How does a binder grip a surface where charged side chains are mixed in with nonpolar ones? This site on the CRISPR-associated endoribonuclease Cas2 1 of Chloroflexus aurantiacus combines arginines, hydrophobic helix and strand residues, and an acidic loop, and covering a charge means replacing the water around it. Every structure and binding change described here is a computer prediction, not an observation.

The target sequence is: MFYLISYDISVDQRRLKIAKLLEGYGQRVLESVFECDLELPAYRQLRQKLNRLIKDEEGDRLRIYRLCASCREQIEIIGDGPPPETSQDIYII

The starting binder is this antibody Fv: VH: EVQLVESGGGLVQPGGSLRLSCAASGFMSKYAWLNWVRQAPGKGLEWVGQIKSKPNSYTTHYAESVKGRFTISRDDSKNSLYLQMNSLKTEDTAVYYCARDTRLFGEDFYWGQGTTVTVSS VL: DIVMTQTPLSLSVTPGQPASISCKSSQSLVDGFGINLLNWVLQKPGQSPQRLIYEADLRDSGVPDRFSGSGSGTDFTLKISRVEAEDVGVYYCMQDLEGLTFGQGTKLEIK

Predicted complex (target, then binder):
């Protein structure tokens, strides 16, 4: 399933931790926006880790959008940016 | 760590009213959904109702057994949840718990210790 | 309202032996993200309820790994691999998809 994850984190150290976490699950497409193509178990694991890092008492914000397969094909990109991720595994050497 | 403390229970006659309070002794997310749950003597747990958070316009929902008689409210500035109980019946006799649904993904679910309401003549 | 049905309503178990509790809901508990919104709650004698399992199979903090949840949709199971004396109490399944509703409870006792 395809997820768009957007965050607004007030504390720099915590914001960097959240970004590093999300890099393990998906691709940064904007400064505070990630696209993640995840099977349900991986998405549930990511949510647990995000929940431990987010501090809403300090003004942190997080939004998660689940996009249907046909809806993700309608993403328009302006400027430099990666194409939307597919459900296939990505190998980095 | 969060502790939830219920108060306002007591003995009341049928047809009477009570107001229960639930206060947090720590951080309580203003985005959490808050619930009242009750347990009659020797019986199981029964949901009473829920109030959602400000982004959900504080929408309330009630069990059919209390609808029209009970009103749930919250004050985020005081980290407090309230239950106004009117037209009380003997079957409303129970221990009343407040319960907080977690702020994100269910991870930090909390219960209070309960306050006892007795409705008898 | 979503109706939750537990079986059995009572269990008597020898210490160290496994226990299993079933819960069935009148409708699917899967939310819009594919998550099963099914919880298991334990109420020990004289205590407030405490949640053990959420999202069908995730243990709450501090819950021993002998407790495990499984199932999806409308059929769920709580298992205790080795029952201990401290596990005595009443176990409830609870849905949180629409409000909160509870099963009837399963009383666990030690033989």
């Amino acid at each position: 399933m395809f997820y768009l994850i957007s965050y607004d984190i007030s504390v720099d150290q915590r914001r960097l931790k959240i970004a590093k976490l999300l890099e393990g699950y998906g691709q940064r497409v904007l400064e505070s926006v990630f696209e993640c193509d995840l099977e349900l178990p991986a998405y549930r694991q990511l949510r647990q880790k995000l929940n431990r890092l987010i501090k809403d008492e300090e003004g942190d914000r997080l939004r998660i959008y689940r996009l249907c397969a046909s809806c993700r094909e309608q993403i328009e990109i302006i400027g430099d940016g990666p194409p939307p991720e597919t459900s296939q595994d990505i190998y980095i050497i | 760590e969060v502790q939830l403390v219920e108060s306002g229970g007591g003995l009341v006659q049928p047809g009477g009213s009570l107001r229960l309070s639930c206060a947090a002794s720590g951080f309580m997310s203003k985005y959490a959904w808050l619930n009242w749950v009750r347990q009659a003597p020797g019986k199981g747990l029964e949901w009473v109702g829920q109030i959602k958070s400000k982004p959900n316009s504080y929408t309330t929902h009630y069990a059919e057994s209390v609808k029209g008689r009970f009103t749930i409210s919250r004050d985020d500035s005081k980290n407090s949840l309230y239950l106004q109980m009117n037209s009380l019946k003997t079957e409303d006799t129970a221990v009343y718990y407040c319960a907080r649904d977690t702020r994100l993904f269910g991870e930090d679910f909390y219960w209070g210790q309960g306050t006892t309401v007795t409705v008898s003549s | 309202d979503i109706v939750m049905t537990q079986t059995p309503l009572s269990l008597s178990v020898t210490p160290g032996q496994p226990a299993s509790i079933s819960c069935k809901s009148s409708q699917s508990l899967v939310d819009g993200f594919g998550i099963n919104l099914l919880n298991w709650v334990l109420q020990k004698p004289g205590q407030s309820p405490q949640r053990l399992i959420y999202e069908a199979d995730l243990r709450d903090s501090g819950v021993p790994d002998r407790f495990s949840g499984s199932g999806s949709g409308t059929d769920f199971t709580l298992k205790i691999s080795r029952v201990e004396a401290e596990d005595v109490g009443v176990y409830y399944c609870m849905q949180d998809l629409e409000g909160l509703t509870f099963g009837q409870g399963t009383k666990l006792e030690i033989k």

Heavy- and light-chain residues carry the prefixes H: and L:, and target residues have none. Numbering is sequential along each chain. Each step edits the best design so far, called the reference, and is compared with it.

Would the binder bind better or worse after H:P55A, H:T102I and H:R103P? Far worse, by prediction, so the start remains the reference. None of the original residues, H:P55 in CDR-H2 or the pair in CDR-H3, holds a lasting contact, and the variant cannot be placed reliably on the target. Proline restricts the backbone and may distort CDR-H3, but the edits are not separated.

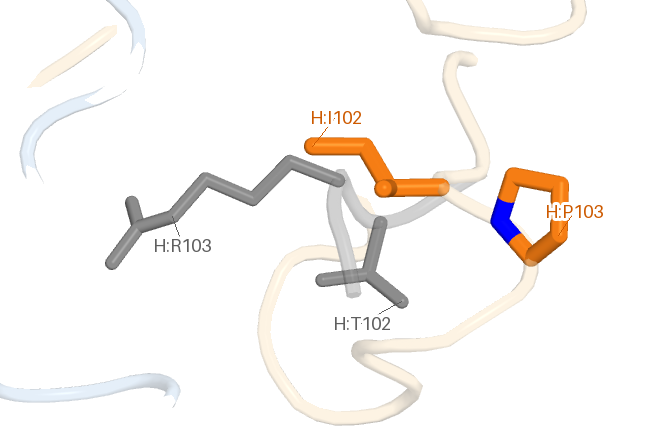
H:R103P and H:T102I, with the old binder overlaid on the new pose, old side chains gray and new ones orange; target residues, blue in close-ups, are too distant to appear. Dashes in these pictures mark polar contacts in a single prediction; the description keeps to bonds found in a majority of the models.

Do H:S29G and H:Y31S make a stronger binder, a weaker binder or no change? A stronger binder is predicted, and it becomes the reference. In CDR-H1, H:S29 gives up its hydrogen bond to D56, while H:S31 bonds to D56 where the tyrosine bonded to R61. A short hydroxyl side chain beside a more flexible backbone may suit the acidic loop, though neither edit can claim the credit alone.

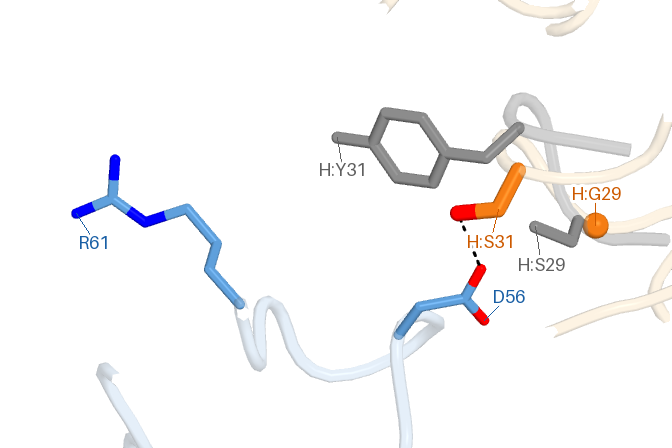
H:Y31S and H:S29G with target D56 and R61.

In which direction does H:S57N shift affinity? In neither; predicted affinity is about the same, and the reference stays. This CDR-H2 position has no lasting contact as either residue. Elsewhere, gains such as a salt bridge from H:R103 to D56 come with losses such as the one from L:E55 to R47.

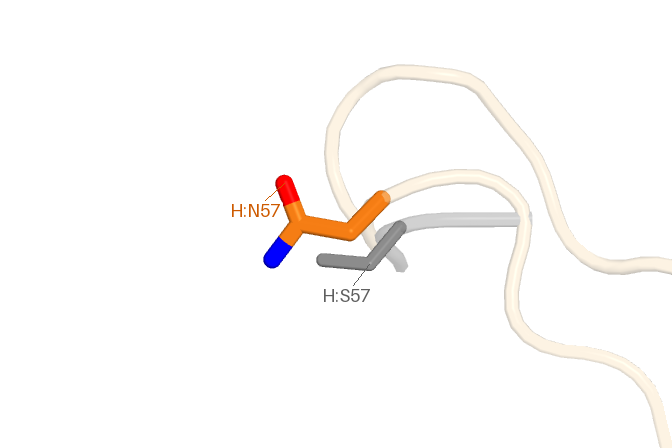
H:S57N, with no target residue near enough to draw.

Does the combination of H:L104Q, H:F105W and L:D57W tend to improve or spoil binding? It is predicted to spoil it badly and is dropped. In the reference, CDR-H3 rests H:L104 against N51 and H:F105 against R47, N51 and I64, while L:D57 in CDR-L2 forms a salt bridge with R44. The variant has no trustworthy pose. Added polarity, a larger ring and a lost charge are all plausible causes.

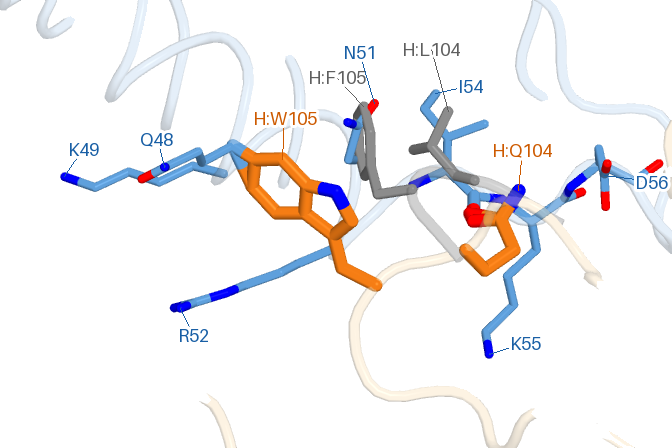
H:F105W and H:L104Q, old binder overlaid on the new pose, with target residues including Q48, N51 and I54.

Would binding be better or worse with H:S31Y, H:R103P and L:D96S? Far worse, the model suggests, and the reference stands. Beforehand, H:S31 hydrogen-bonds to D56 and H:R103 to the backbone of I54, while L:D96 in CDR-L3 has no regular partner. The new contacts cannot be read with confidence, but the recurrence of H:R103P adds to the suspicion of proline.

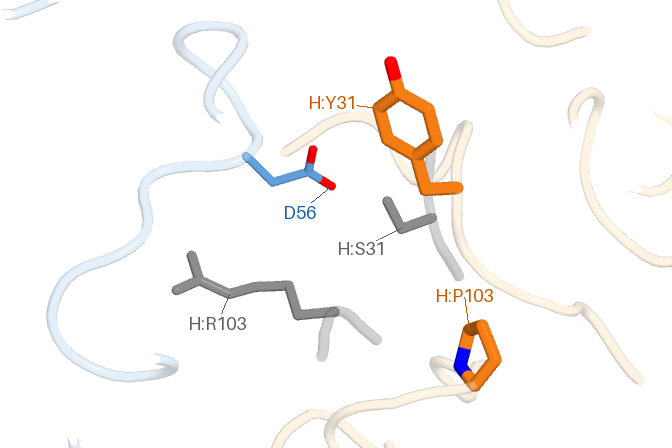
H:R103P and H:S31Y, old binder overlaid on the new pose, with target D56.

Where does the set H:S31Y, H:T102H and H:R103P belong: stronger, weaker or unchanged? Weaker, by prediction, so it is not kept. H:Y31 leans on D56 in place of serine's hydrogen bond, H:H102 only grazes D56, and H:P103 loses the bond to the I54 backbone. H:F105 also leaves R47 and I64, which H:L104 now engages. This fits a rearranged CDR-H3, though the tyrosine may share the blame.

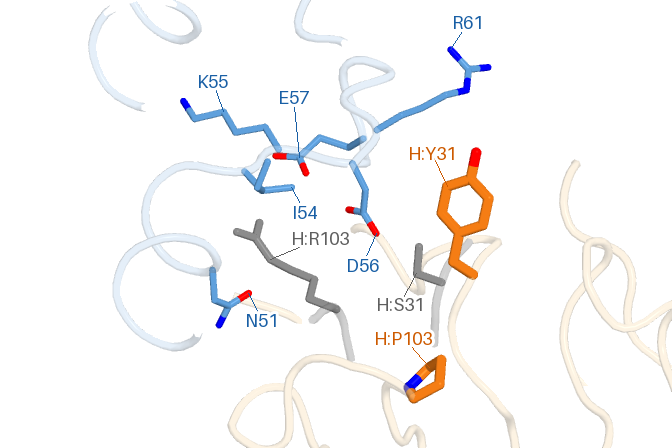
H:S31Y and H:R103P with target residues including I54, D56 and R61.

Which way does L:G34E move affinity? Slightly upward, as computed, making this the reference. The CDR-L1 glycine only brushes L40 and R66, whereas glutamate lies against L40 and forms a salt bridge with R66. Pairing that arginine probably supplies the small gain, even as H:F105 loses contact with I64.

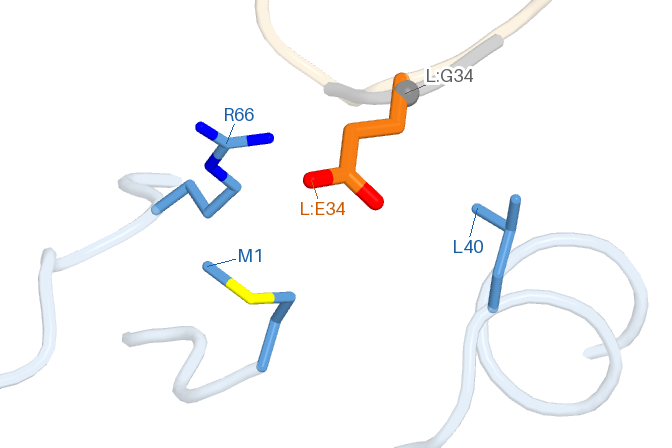
L:G34E with target M1, L40 and R66.

Does H:D108N help or harm binding? It seems to do neither in the model, and is not retained. This CDR-H3 aspartate has no settled contact, and the neutral asparagine scarcely reaches N51. Nearby, H:L104 gains packing against L62 while H:E107 loses its hydrogen bond to N51, which may be an even trade.

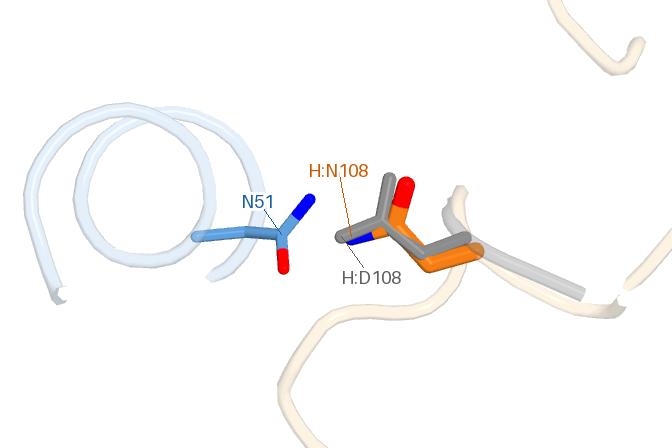
H:D108N with target N51.

Would the binder fare better or worse after H:T102I and H:G106S? Neither; predicted binding is similar, and the reference holds. Within CDR-H3, H:I102 is as disengaged as the threonine, and H:S106 adds only a glancing touch on R47. New contacts between H:K30 and D56, including a salt bridge, bring no evident benefit.

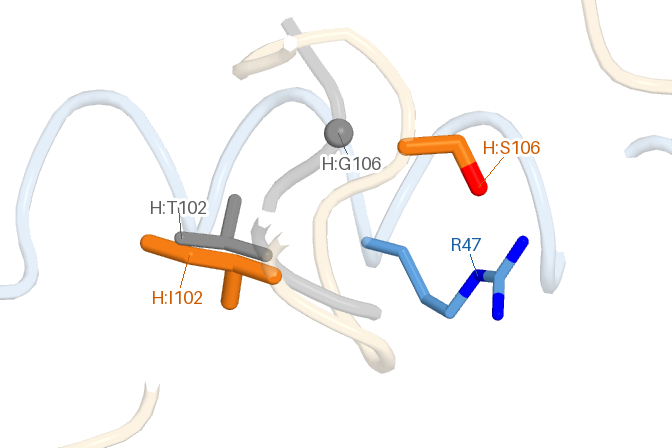
H:G106S and H:T102I with target R47.

Is the binder stronger, weaker or unchanged with L:G32Y? About unchanged, by prediction, so glycine stays. This CDR-L1 position bonds to R66 through its backbone either way. Tyrosine adds packing against R66 and a hydrogen bond to its backbone, but the H:S31 backbone bond to D56 and the H:E107 bond to N51 disappear, perhaps cancelling the gain.

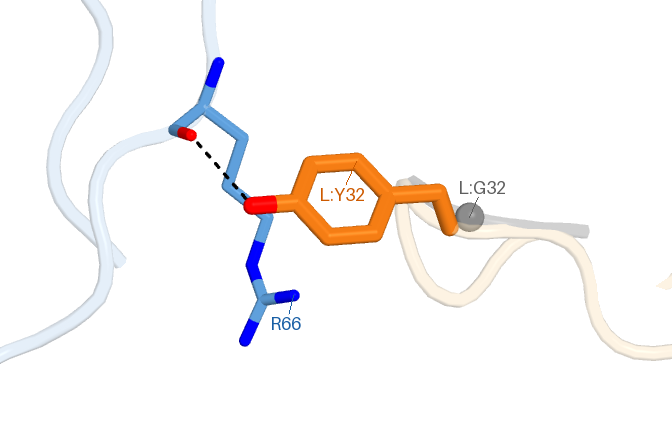
L:G32Y with target R66.

Do H:W33Y and L:E34G send affinity up or down? Neither way is expected, and the reference is kept. Neither H:W33 nor H:Y33 in CDR-H1 steadily meets the target. L:G34 surrenders the L40 packing and R66 salt bridge, while H:F105 regains I64 and H:D108 bonds to N51. The glutamate's advantage therefore looks small and easily offset.

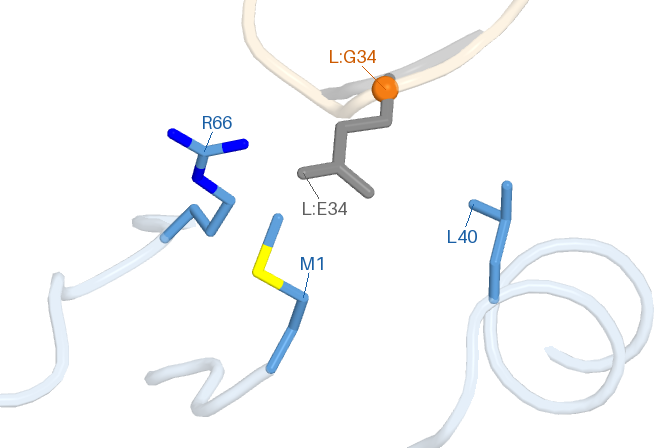
L:E34G with target M1, L40 and R66.

Is binding improved or spoiled by H:K30N, H:L104T and L:L58H? Severely spoiled, according to the prediction, and the edits are discarded. In the reference, H:K30 in CDR-H1 bonds to D56 through its backbone, H:L104 skims R47, and L:L58 in CDR-L2 lies against R44 and Q48. No reliable pose emerges afterward. Replacing leucines with more polar residues may cost nonpolar packing, but no single cause is isolated.

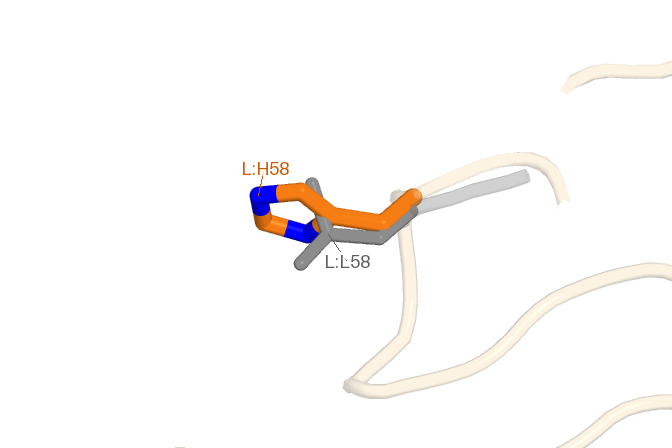
L:L58H, old binder overlaid on the new pose, with no target residue within drawing range.

Would the binder hold the target more or less tightly after H:K30F? Neither; binding is expected to be similar, and lysine stays. The hydrogen bond to D56 comes from the backbone and survives, which probably explains the tolerance for such a different side chain. Added contacts from H:R103 to N51, I54 and D56 make no clear difference.

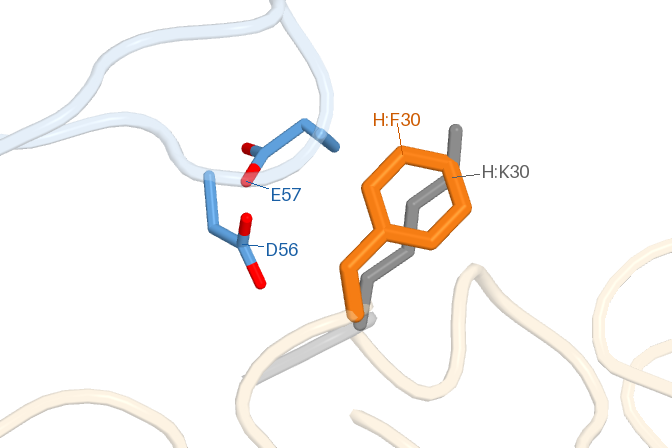
H:K30F with target D56 and E57.

Which bin fits H:M28L, H:P55A and H:D108N: stronger, weaker or no change? No change is predicted, so the reference remains. These positions, spread over the heavy-chain CDRs, lack persistent contacts before and after. N51 simply trades a hydrogen bond with H:E107 for one with the H:G106 backbone.

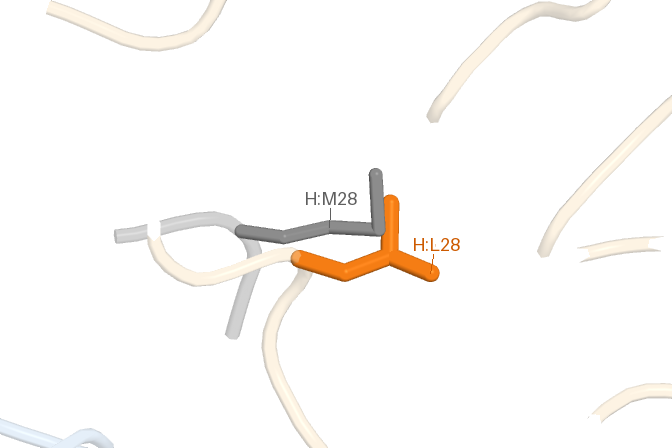
H:M28L, with no target residue close enough to show.

In which direction do H:F27R, H:D108L and L:G32W shift affinity? Slightly downward in the model, so they are left behind. H:F27 in CDR-H1 rests on D56 and E57; arginine forms salt bridges with E57 and E58 but also approaches the positive K55. H:L108 finds no partner, and L:W32 keeps the backbone bond to R66 while adding packing. Repulsion or the lost ring may outweigh the new salt bridges, although the contacts do not settle the cause.

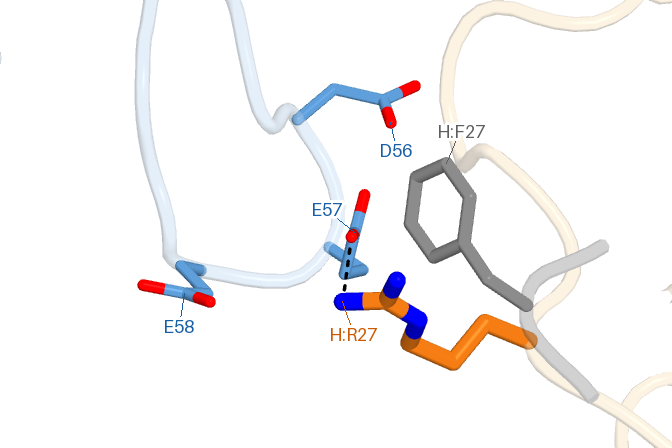
H:F27R with target D56, E57 and E58.

Do H:P55A, H:D108N and L:L37R tend to improve or spoil binding? They are predicted to improve it slightly, and all enter the reference. None of the old residues has a stable contact. H:A55 still has none, H:N108 just reaches N51, and L:R37 in CDR-L1 sits near R47, where like charges would ordinarily repel. The contacts do not explain this gain.

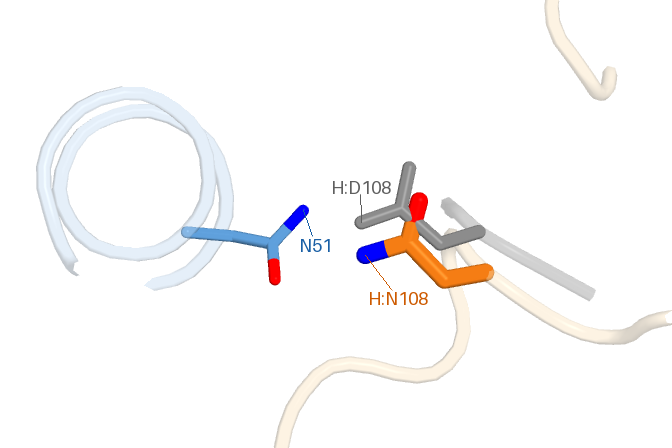
H:D108N with target N51.

Would the binder bind better or worse after H:E107L, L:F33E and L:E55D? Far worse, as modelled, and the reference is unchanged. There, H:E107 in CDR-H3 hydrogen-bonds to N51, L:F33 in CDR-L1 nestles among Y3, Y43, I64 and R66, and L:E55 in CDR-L2 pairs with R44 and R47. The variant has no dependable pose. Each edit could hurt: leucine's side chain cannot hydrogen-bond, glutamate brings charge to a largely nonpolar patch, and aspartate has a shorter reach.

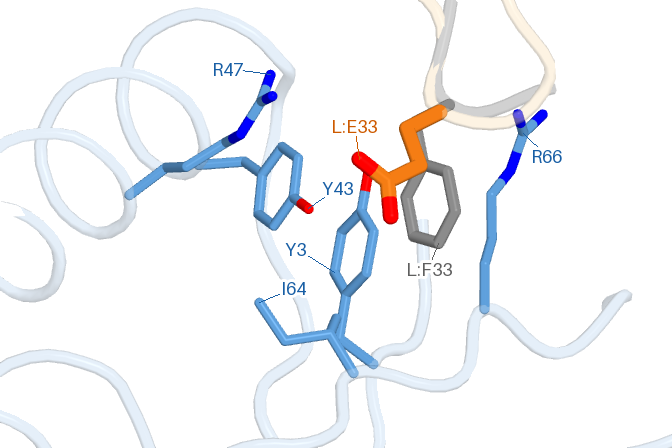
L:F33E with target Y3, Y43, R47, I64 and R66.

Do H:M28L, H:T102I and H:G106S give a stronger, weaker or unchanged binder? A stronger one, by prediction, and it becomes the reference. H:L28 and H:I102, like their predecessors, make no lasting contact, and H:S106 only brushes R47. Elsewhere, H:L104 settles against R47 and L62, and H:K30 against D56, suggesting an indirect effect on loop shape. Each edit has already appeared in a neutral set, so the benefit may depend on the combination or on the changed reference.

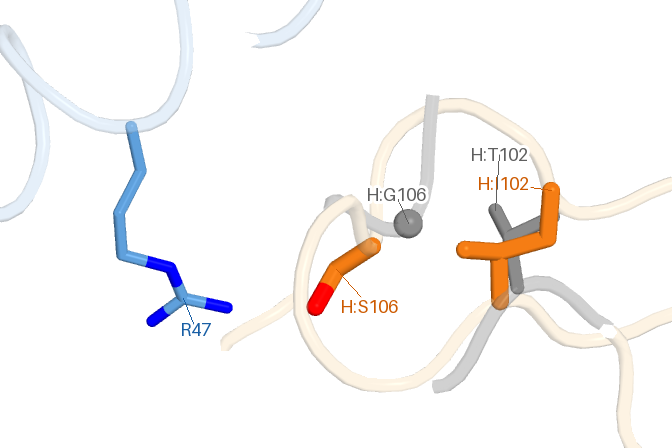
H:G106S and H:T102I with target R47.

Which way do H:S31N, L:F33D and L:L58A move affinity? Sharply downward, the model predicts, and the reference stands. Before the edits, H:S31 hydrogen-bonds to D56, L:F33 contacts Y3, Y43, I64, Y65 and R66, and L:L58 rests on R44. Afterward the binder cannot be positioned with confidence. Exchanging the L:F33 ring for an acid again accompanies a large loss, though the other edits may contribute.

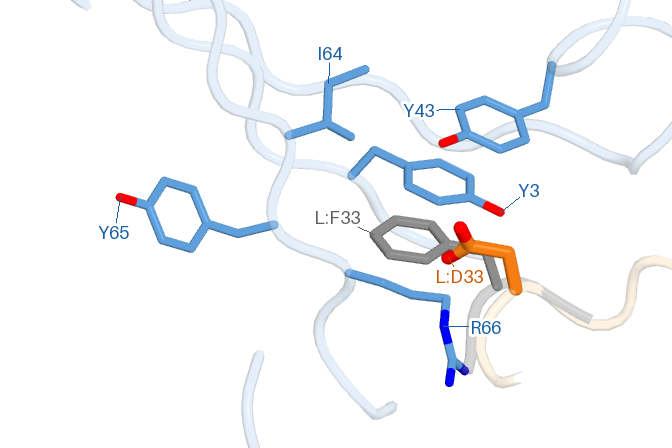
L:F33D with target Y3, Y43, I64, Y65 and R66.

The best design overall is: VH: EVQLVESGGGLVQPGGSLRLSCAASGFLGKSAWLNWVRQAPGKGLEWVGQIKSKANSYTTHYAESVKGRFTISRDDSKNSLYLQMNSLKTEDTAVYYCARDIRLFSENFYWGQGTTVTVSS VL: DIVMTQTPLSLSVTPGQPASISCKSSQSLVDGFEINRLNWVLQKPGQSPQRLIYEADLRDSGVPDRFSGSGSGTDFTLKISRVEAEDVGVYYCMQDLEGLTFGQGTKLEIK

It carries H:M28L, H:S29G, H:Y31S, H:P55A, H:T102I, H:G106S, H:D108N, L:G34E and L:L37R. It is predicted to bind far better than the start, with moderate confidence in the modelled interface.

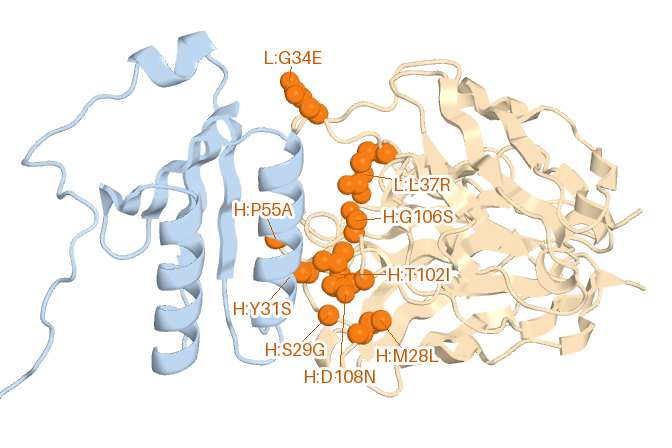
The whole final complex, with the target pale blue, the binder pale orange and side chains that differ from the start as orange spheres.

For this target, the predictions favor hydrophobic packing bordered by matched polar groups. The aromatic L:F33 covers the patch around Y3, Y43 and I64. H:L104 lies against R47, L62 and I64, and H:F105 against R47, L50, N51 and I54. The helix arginines are met by acids, L:E55 for R44 and R47 and L:D57 for R44, with nonpolar L:I35 and L:L58 alongside R44. N51 takes hydrogen bonds from H:E107 and H:N108.

At the acidic loop, the predictions favor a small H:S31 bonding to D56, together with H:G29 and the ring of H:F27. H:K30 and L:G32 bond through their backbones and tolerate an aromatic replacement without gain. L:E34 is a mild preference at most, and in the final model it touches M1 instead of pairing with R66.

The predictions argue against proline in place of H:R103, acids in place of L:F33, polar replacements for H:L104, and giving up L:L58. Each of these warnings is an inference from repeated losses in combined edits.